# Substitutions in a minibinder against CheC

The target is bacterial CheC, an inhibitor of MCP methylation.

Target sequence: MILTEKQKDALTELINIGFARTANSLSQLTGHRILLDVPQVSIHPIEELAAKLASFVNGEIATVQQIFTGPVSGNALLLLNYEGAVMLSRLVSPEGSPSSDRLDVPAGEVLTEIGNILLNSCLSVFGNLLEIQISFSVPRLYLEALDGLIHSLIIGKEEVRYAMVMYTSFKMREDSVNGYLVLVLGVVSLEKLLELIDSWADEAVAPSLTR

Starting binder sequence: SDRFKDNLALVARPILNEDDDDFNFENFRNAFLRLLEVAGDDEELLMKIQDNLYVLVYRNDFSDEIEDLIYALAEADDADEMRDALEDFRRRRR

In silico complex, binder last:
């Protein structure tokens, strides 16, 4: 349940790399500069998970969710405030953006595809670095309260009491788009991840190139 | 591998100071070239360099000029392209 200093450092390095490659994918898709915050890792009781996720975004939210499975399983989430989601869909659409300030069906499909690309990019980096194969579900867009989303999260088997949340915020430097990249793992996947991290940390060099 | 780790850390030093405006290109260039010497033709080590360059560029709000340099290094196809990017940047500053 408690991470060693070596495990925390290795996990932070893994997350830094995965989220940076995701930011590069988003930058290429939008043509805009992305700035990431320091990634955070926290463990939460399951009953507190919805409140934790809701704390990331005020007001209406849009969430793209993708389930990943393999030696490590869990959920990958792209969380946006609703206005940011509309803006992001406009930036990526090649034939012109909807003029509406709401997500219609075509804009929702664009946003879902964006989430798919970003979350696959992040998870593929983790699979490559840890030398495991990870499979991804079809992505889903949620425009409702997080209670519905929580019921669809894969956190593990019965009697799961805790989940690990790994996340960062991002913003687009020239626009008002802000969001979060979030990974949620249950206890069983957490234990397996720590095994993989221990092996990877013996080989990894992770100098901080950031503040 | 110990030499690689040491040199990778030295690349961070010219950039990670108390004042982000104080980018010392010549120190960065010297550390980066030494890192490339240690990596040689090892594709795995070169990819590790580029992974860390992506972390660098997306975690810091550099000037456009410096950001373009880091992107050029991170997206280079091989070490020769990385050396070319450093030399092009050096010439433009003179």
């Amino acid at each position: 349940m408690i991470l060693t200093e070596k495990q925390k450092d290795a996990l932070t390095e893994l997350i830094n790399i995965g989220f940076a490659r995701t930011a590069n994918s988003l930058s290429q898709l939008t043509g805009h500069r992305i700035l990431l915050d320091v990634p955070q890792v926290s463990i939460h009781p399951i009953e507190e998970l919805a409140a934790k996720l809701a704390s990331f975004v005020n007001g209406e939210i849009a969430t793209v969710q993708q389930i990943f499975t393999g030696p490590v399983s869990g959920n990958a989430l792209l969380l946006l405030n609703y206005e940011g989601a509309v803006m992001l869909s406009r930036l990526v659409s090649p034939e012109g953006s909807p003029s509406s300030d709401r997500l219609d069906v075509p804009a929702g499909e664009v946003l879902t595809e964006i989430g798919n690309i970003l979350l696959n990019s992040c998870l593929s980096v983790f699979g490559n670095l840890l030398e495991i194969q990870i499979s991804f579900s079809v992505p889903r867009l949620y425009l409702e309260a997080l209670d519905g989303l929580i019921h669809s999260l894969i956190i593990g088997k019965e009697e799961v009491r805790y989940a690990m949340v790994m996340y960062t915020s991002f913003k687009m430097r020239e626009d008002s788009v802000n969001g979060y990249l979030v990974l949620v793992l249950g206890v069983v996947s957490l234990e397996k991840l720590l095994e993989l991290i221990d092996s990877w940390a013996d080989e990894a060099v992770a100098p901080s190139l950031t503040r | 591998s110990d030499r690689f780790k040491d040199n990778l850390a030295l690349v961070a030093r010219p950039i990670l100071n108390e004042d982000d405006d104080d980018f010392n290109f010549e120190n960065f260039r010297n550390a980066f070239l030494r890192l490339l010497e240690v990596a040689g033709d090892d594709e795995e080590l070169l990819m590790k360099i580029q992974d860390n360059l992506y972390v660098l560029v997306y975690r810091n709000d550099f000037s456009d000029e410096i950001e373009d340099l880091i992107y050029a290094l991170a997206e280079a196809d091989d070490a020769d392209e990385m050396r070319d990017a450093l030399e092009d940047f050096r010439r433009r500053r003179r």

All structures and outcomes below are computed predictions, plausible but untested by experiment.

## D to S at position 51, N to F at 52, Y to V at 54, D to G at 64

The predicted effect of these substitutions is highly unfavorable for binding. In the parent sequence, the best design so far, D51 and D64 form salt bridges with target R21 and R33, Y54 lies against target R21 and N24, and N52 meets target L209. The variant cannot be placed reliably. Losing two charges and an aromatic ring may explain this, although no substitution is isolated.

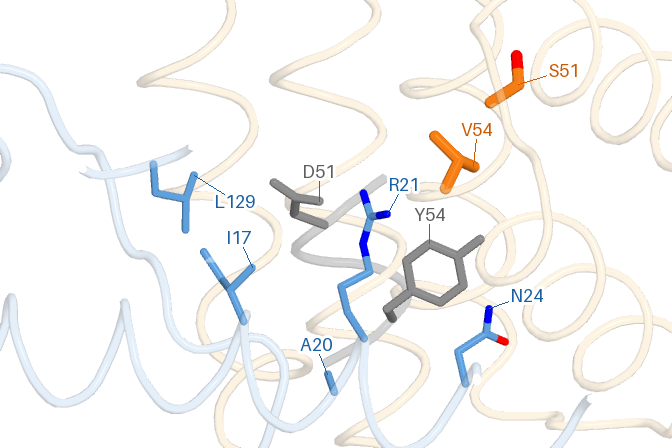
Y to V at position 54 and D to S at 51, overlaid on the parent pose near target I17, R21 and N24, with old side chains gray, new ones orange and target residues blue. In every panel, a dashed line is a polar contact in that particular model; the text goes by what most predictions agree on, which may be fewer bonds.

## L to F at position 8, A to L at 12, L to Y at 16, K to A at 48

It would seem that this design leaves predicted affinity far lower. Binder L8 originally rests on target P207, and L16 on target L209 to R211. No dependable binding mode remains, perhaps because bulkier side chains crowd the target's tail or disturb the binder's fold.

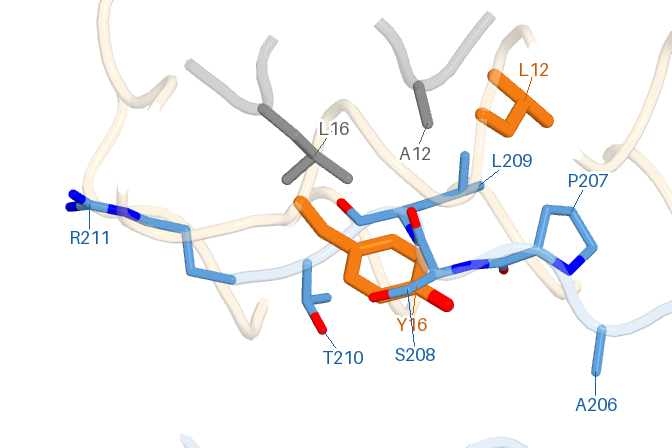
L to Y at position 16 and A to L at 12, overlaid on the parent pose beside target A206 to R211.

## D to Q at position 77

This variant's computed affinity is essentially maintained. Neither side chain engages the target consistently from this loop, so the charge appears dispensable. The parent sequence is kept, as after every tie or loss.

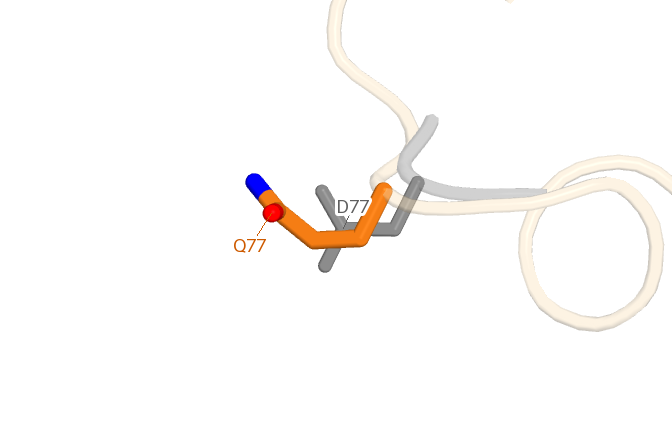
D to Q at position 77, with no target residue near enough to draw.

## F to E at position 62

When it comes to F to E at position 62, modelled binding gets worse. Both residues only graze target R173, so the contacts offer little explanation. The ring may help organize the binder's loop in a way a carboxylate cannot.

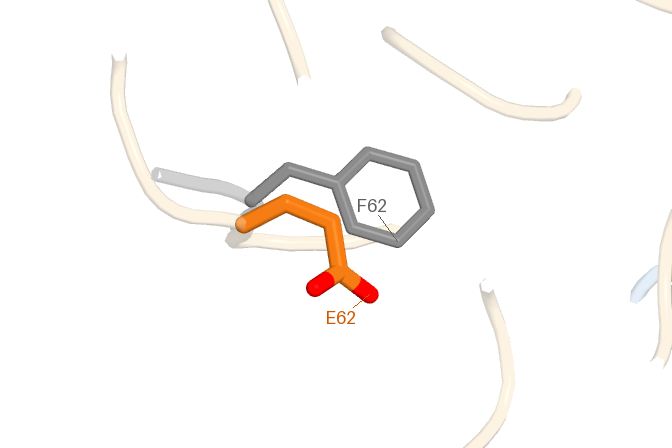
F to E at position 62, with no target residue in drawing range.

## N to D at position 17

Against the target, this design is predicted to perform on par with the parent sequence. A marginal contact between the binder's loop and target R211 disappears, and the new charge finds no lasting partner.

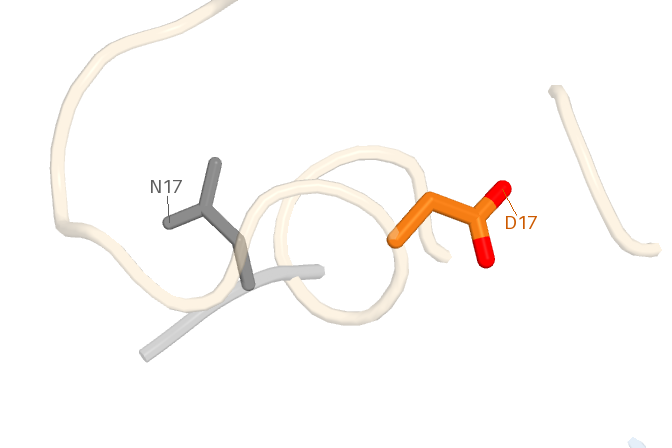
N to D at position 17, with the old binder overlaid on the new pose and no target residue close enough to show.

## E to Q at position 44, D to P at 61

If these substitutions go ahead, the parent sequence is expected to be roughly matched as a binder. Position 44 stays out of the interface. Loop residue D61 loses its salt bridge with target R173, while proline only brushes target L35, suggesting that this bridge is not essential.

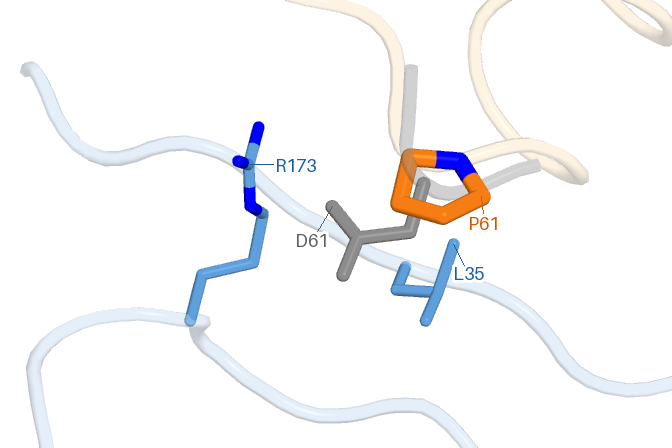
D to P at position 61, beside target L35 and R173.

## D to G at position 61, E to K at 67, E to Q at 75, R to Q at 94

The computed effect of this set is strongly unfavorable. Binder D61 and E67 previously pair with target R173, and E67 also with target R33. The variant has no trustworthy placement. Removing acids and putting lysine near these arginines plausibly turns attraction into repulsion, but the individual effects cannot be separated.

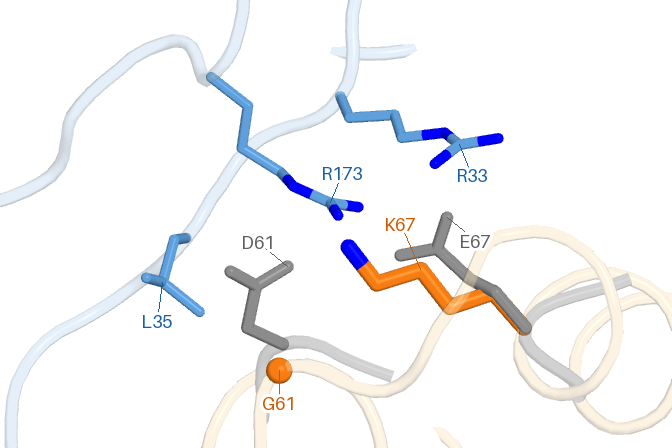
E to K at position 67 and D to G at 61, overlaid on the parent pose near target R33, L35 and R173.

## I to V at position 15, D to E at 64

This pair appears to leave predicted affinity higher, and the design becomes the parent sequence. Loop position 15 has no stable target contact either way. In helix 4, the longer E64 gives up the salt bridge with target R33. Elsewhere, binder F62 gains a backbone hydrogen bond to target R33, and binder K48 settles against target A206. These adjustments may underlie the gain, which cannot be assigned to either substitution alone.

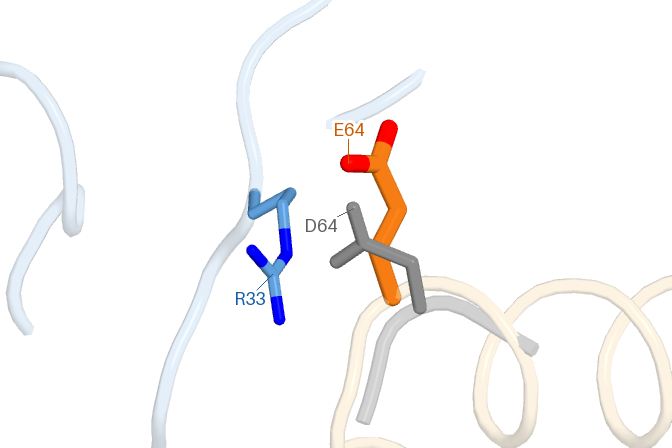
D to E at position 64, beside target R33.

## K to E at position 5, K to R at 48, D to Y at 61, E to Q at 67

This variant's modelled affinity decreases, and its pose shifts. Position 5 loses its packing against target V205 and P207, and R48 fails to keep the salt bridge that K48 makes with target E13. Binder Y61 and Q67 both contact target R33, but the ionic pairs from these positions are gone. The new contacts apparently do not repay the combined losses.

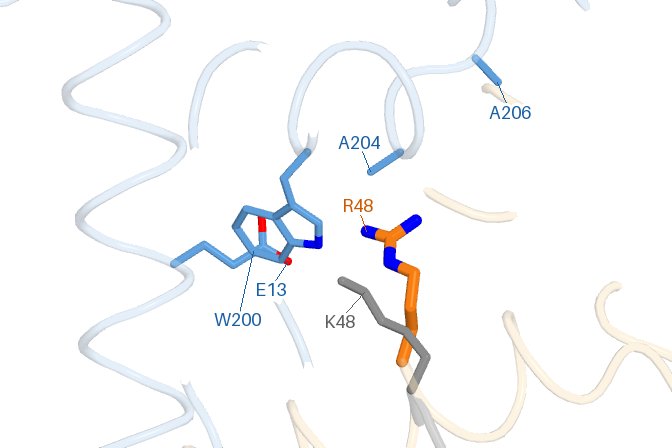
K to R at position 48, near target E13, A204 and A206.

## E to R at position 75

With E to R at position 75, predicted binding gets much worse. From helix 4, the glutamate only skims target N24 and Q28, whereas arginine hydrogen-bonds to the first and lies against the second. These added contacts do not explain the loss. One possibility is that positive charge is poorly suited to this arginine-rich face of the target.

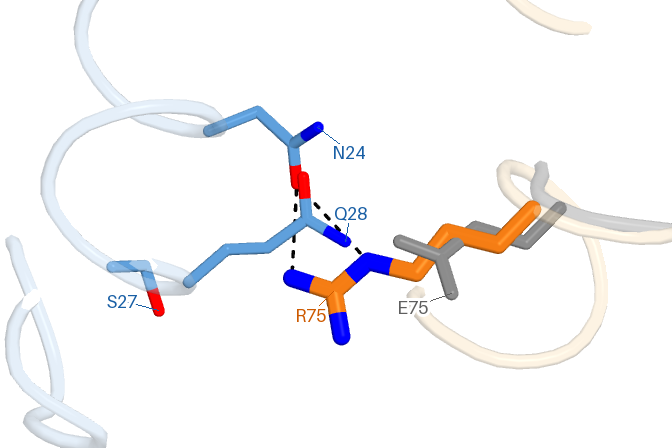
E to R at position 75, beside target N24, S27 and Q28.

## M to D at position 47

Against CheC, this design performs about as well as the parent sequence in the predictions. Although it belongs to helix 3, which supplies much of the interface, position 47 makes no persistent target contact with either side chain.

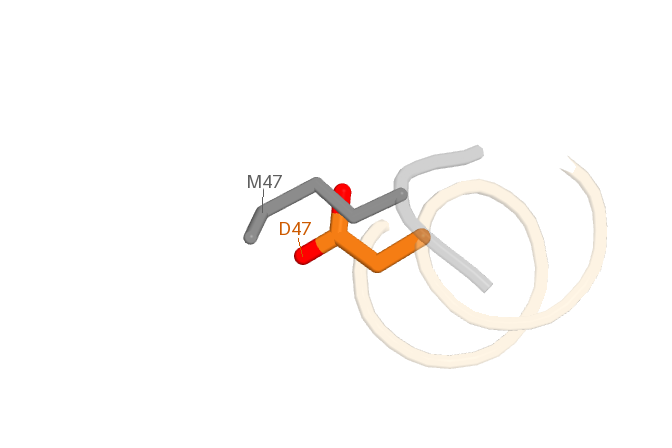
M to D at position 47, with no target residue near enough to appear.

## E to S at position 67

If serine goes in here, the parent sequence is expected to be outperformed, and the substitution is carried forward. Salt bridges with target R33 and R173 give way to a light touch on R33. Meanwhile, binder D61 gains packing against target L35, and binder K48 leaves target A206. A small polar residue may let the nearby loop settle better, and exposed salt bridges often contribute little once the cost of shedding water is paid.

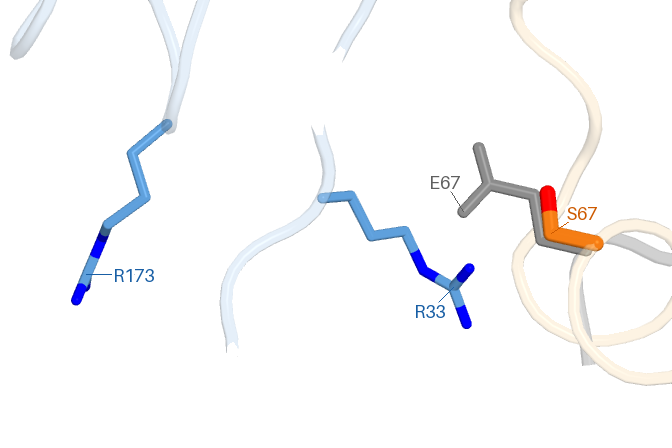
E to S at position 67, beside target R33 and R173.

## L to I at position 8, Y to R at 54, V to A at 55, R to Q at 59

The modelled effect of these substitutions is very unfavorable. L8 no longer contacts the target steadily, but Y54 rests on target R21 and N24, V55 on target N16, I17 and A20, and R59 hydrogen-bonds to target N16. No reliable complex emerges, probably because so much of helix 3's binding face changes together.

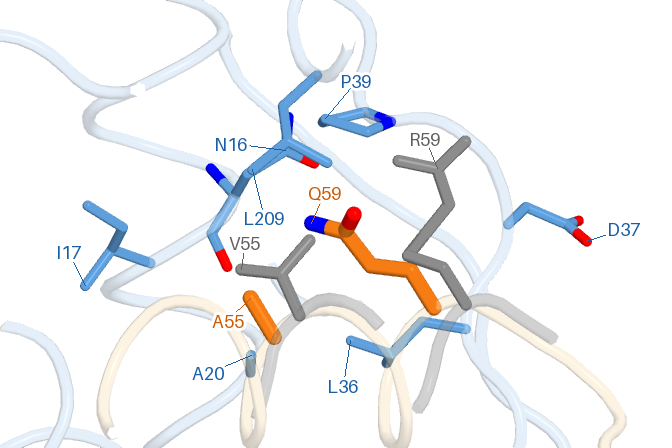
R to Q at position 59 and V to A at 55, overlaid on the parent pose near target N16, I17, A20 and L36.

## A to S at position 9, Y to R at 54, R to E at 59, E to R at 75

It would seem that this combination leaves computed affinity far lower. A9 has no regular target partner, but the design replaces Y54's ring and the side chains at 59 and 75 that now hydrogen-bond to target N16 and N24. Its placement is uncertain. R75 is already unfavorable alone in an earlier parent sequence, and R54 may also repel target R21.

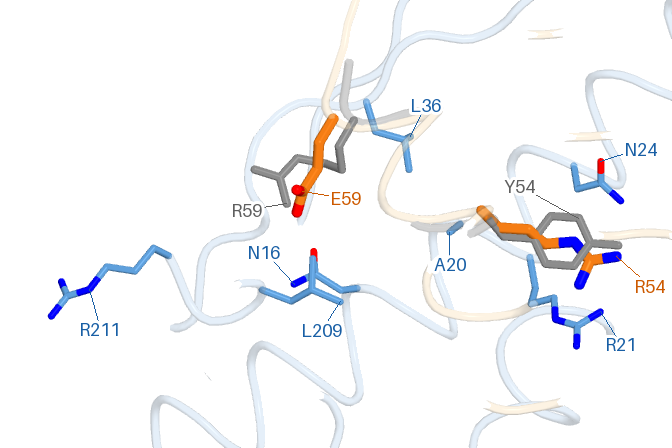
R to E at position 59 and Y to R at 54, overlaid on the parent pose near target N16, R21, N24 and L36.

## V to P at position 55, R to E at 59

This variant's predicted affinity decreases sharply. V55 and R59 both meet target N16 in the parent sequence, whereas their replacements yield no credible pose. Proline lacks a backbone amide hydrogen and may distort helix 3, although the charge reversal could be sufficient.

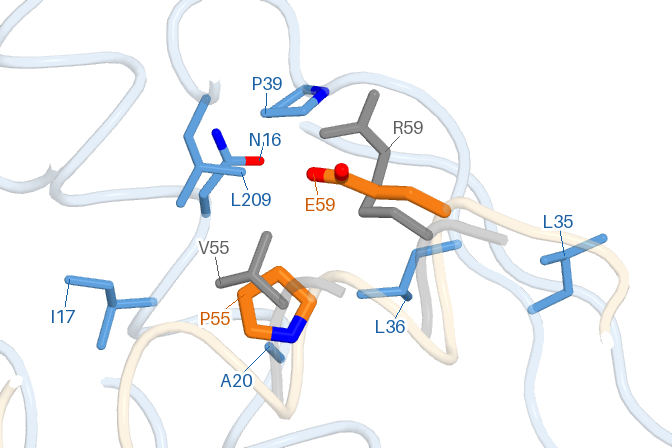
R to E at position 59 and V to P at 55, overlaid on the parent pose near target N16, I17, A20 and L36.

## E to D at position 64

When it comes to restoring D64, modelled binding stays about where it was. Aspartate forms salt bridges with target R33 and R173, while glutamate scarcely reaches R33. Extra ionic pairs here thus bring no evident benefit, and E64 remains.

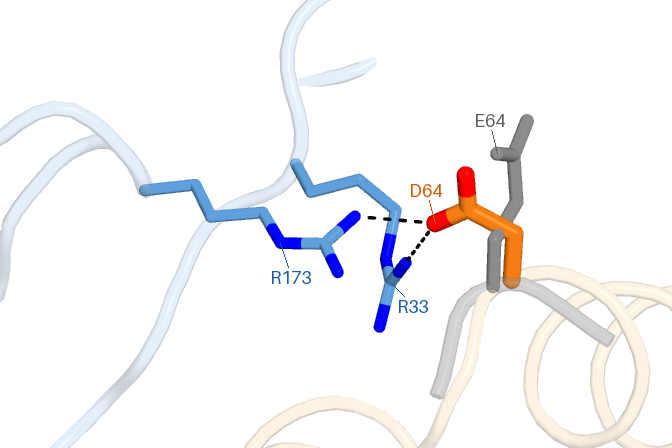
E to D at position 64, beside target R33 and R173.

## R to E at position 59

Against the target, this design is predicted to perform far worse than the parent sequence. Arginine hydrogen-bonds to target N16 and extends along target L36, D37 and V38; with glutamate, no convincing pose is found. The shorter, acidic side chain probably loses that reach and may repel target D37. This substitution alone could account for the losses in both earlier designs containing it.

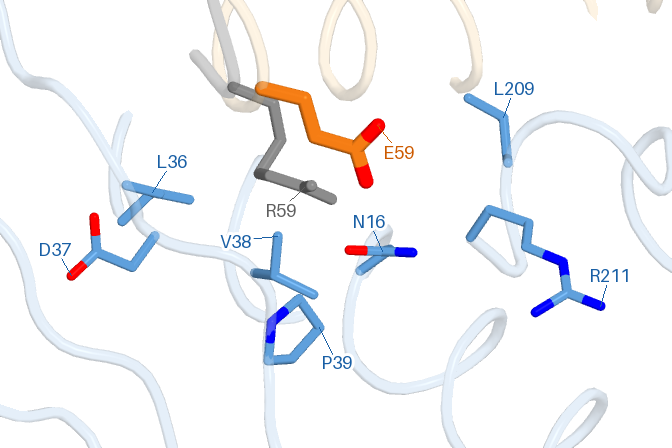
R to E at position 59, overlaid on the parent pose near target N16, L36, D37 and V38.

## E to Q at position 44, E to D at 65, Y to L at 71, R to Q at 94

If these substitutions go ahead, the parent sequence is predicted to be outperformed, and all are retained. None of the original residues contacts the target steadily, and afterwards only L71, in helix 4, lightly meets target N24. The contacts do not explain the gain, and no single substitution can be credited.

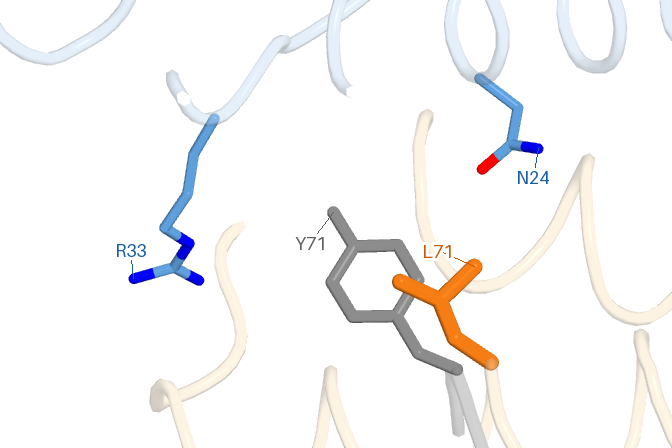
Y to L at position 71, near target N24 and R33.

## The resulting design and what the predictions favor

This last design is the best overall, with much better predicted binding than the start and a confidently modelled interface. It carries the new residues V15, Q44, E64, D65, S67, L71 and Q94.

Final binder sequence: SDRFKDNLALVARPVLNEDDDDFNFENFRNAFLRLLEVAGDDEQLLMKIQDNLYVLVYRNDFSEDISDLILALAEADDADEMRDALEDFRRRRQ

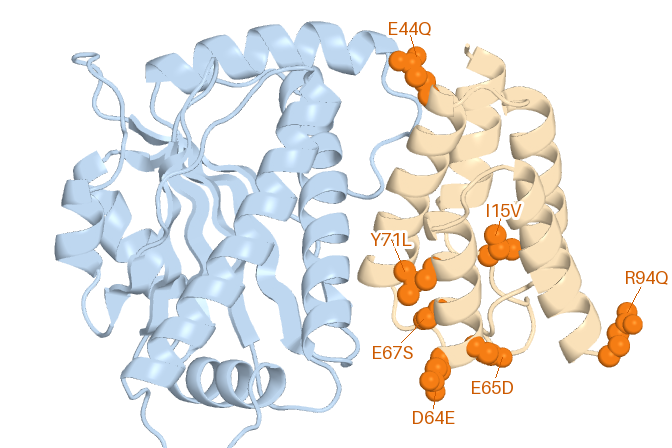
The final complex, with the target pale blue, the binder pale orange and side chains that differ from the start as orange spheres.

The predictions favor preserving the binding face of helix 3. This means an acid at 51 for target R21, an aromatic ring at 54 against target R21 and N24, and a compact hydrophobic residue at 55 over target I17 and A20, although these positions are changed only in groups. Binder Y58, never substituted, hydrogen-bonds to target N24 and pairs backbone to backbone with target L36. Arginine at 59 has the most direct support.

Around this core, the predictions favor phenylalanine at 62 and a small polar serine at 67, and accept either acid at 64. They disfavor charge reversal at 59 or 75 and, less certainly, added bulk facing the target's tail. Additional salt bridges to target R33 and R173 do not in themselves improve predicted binding.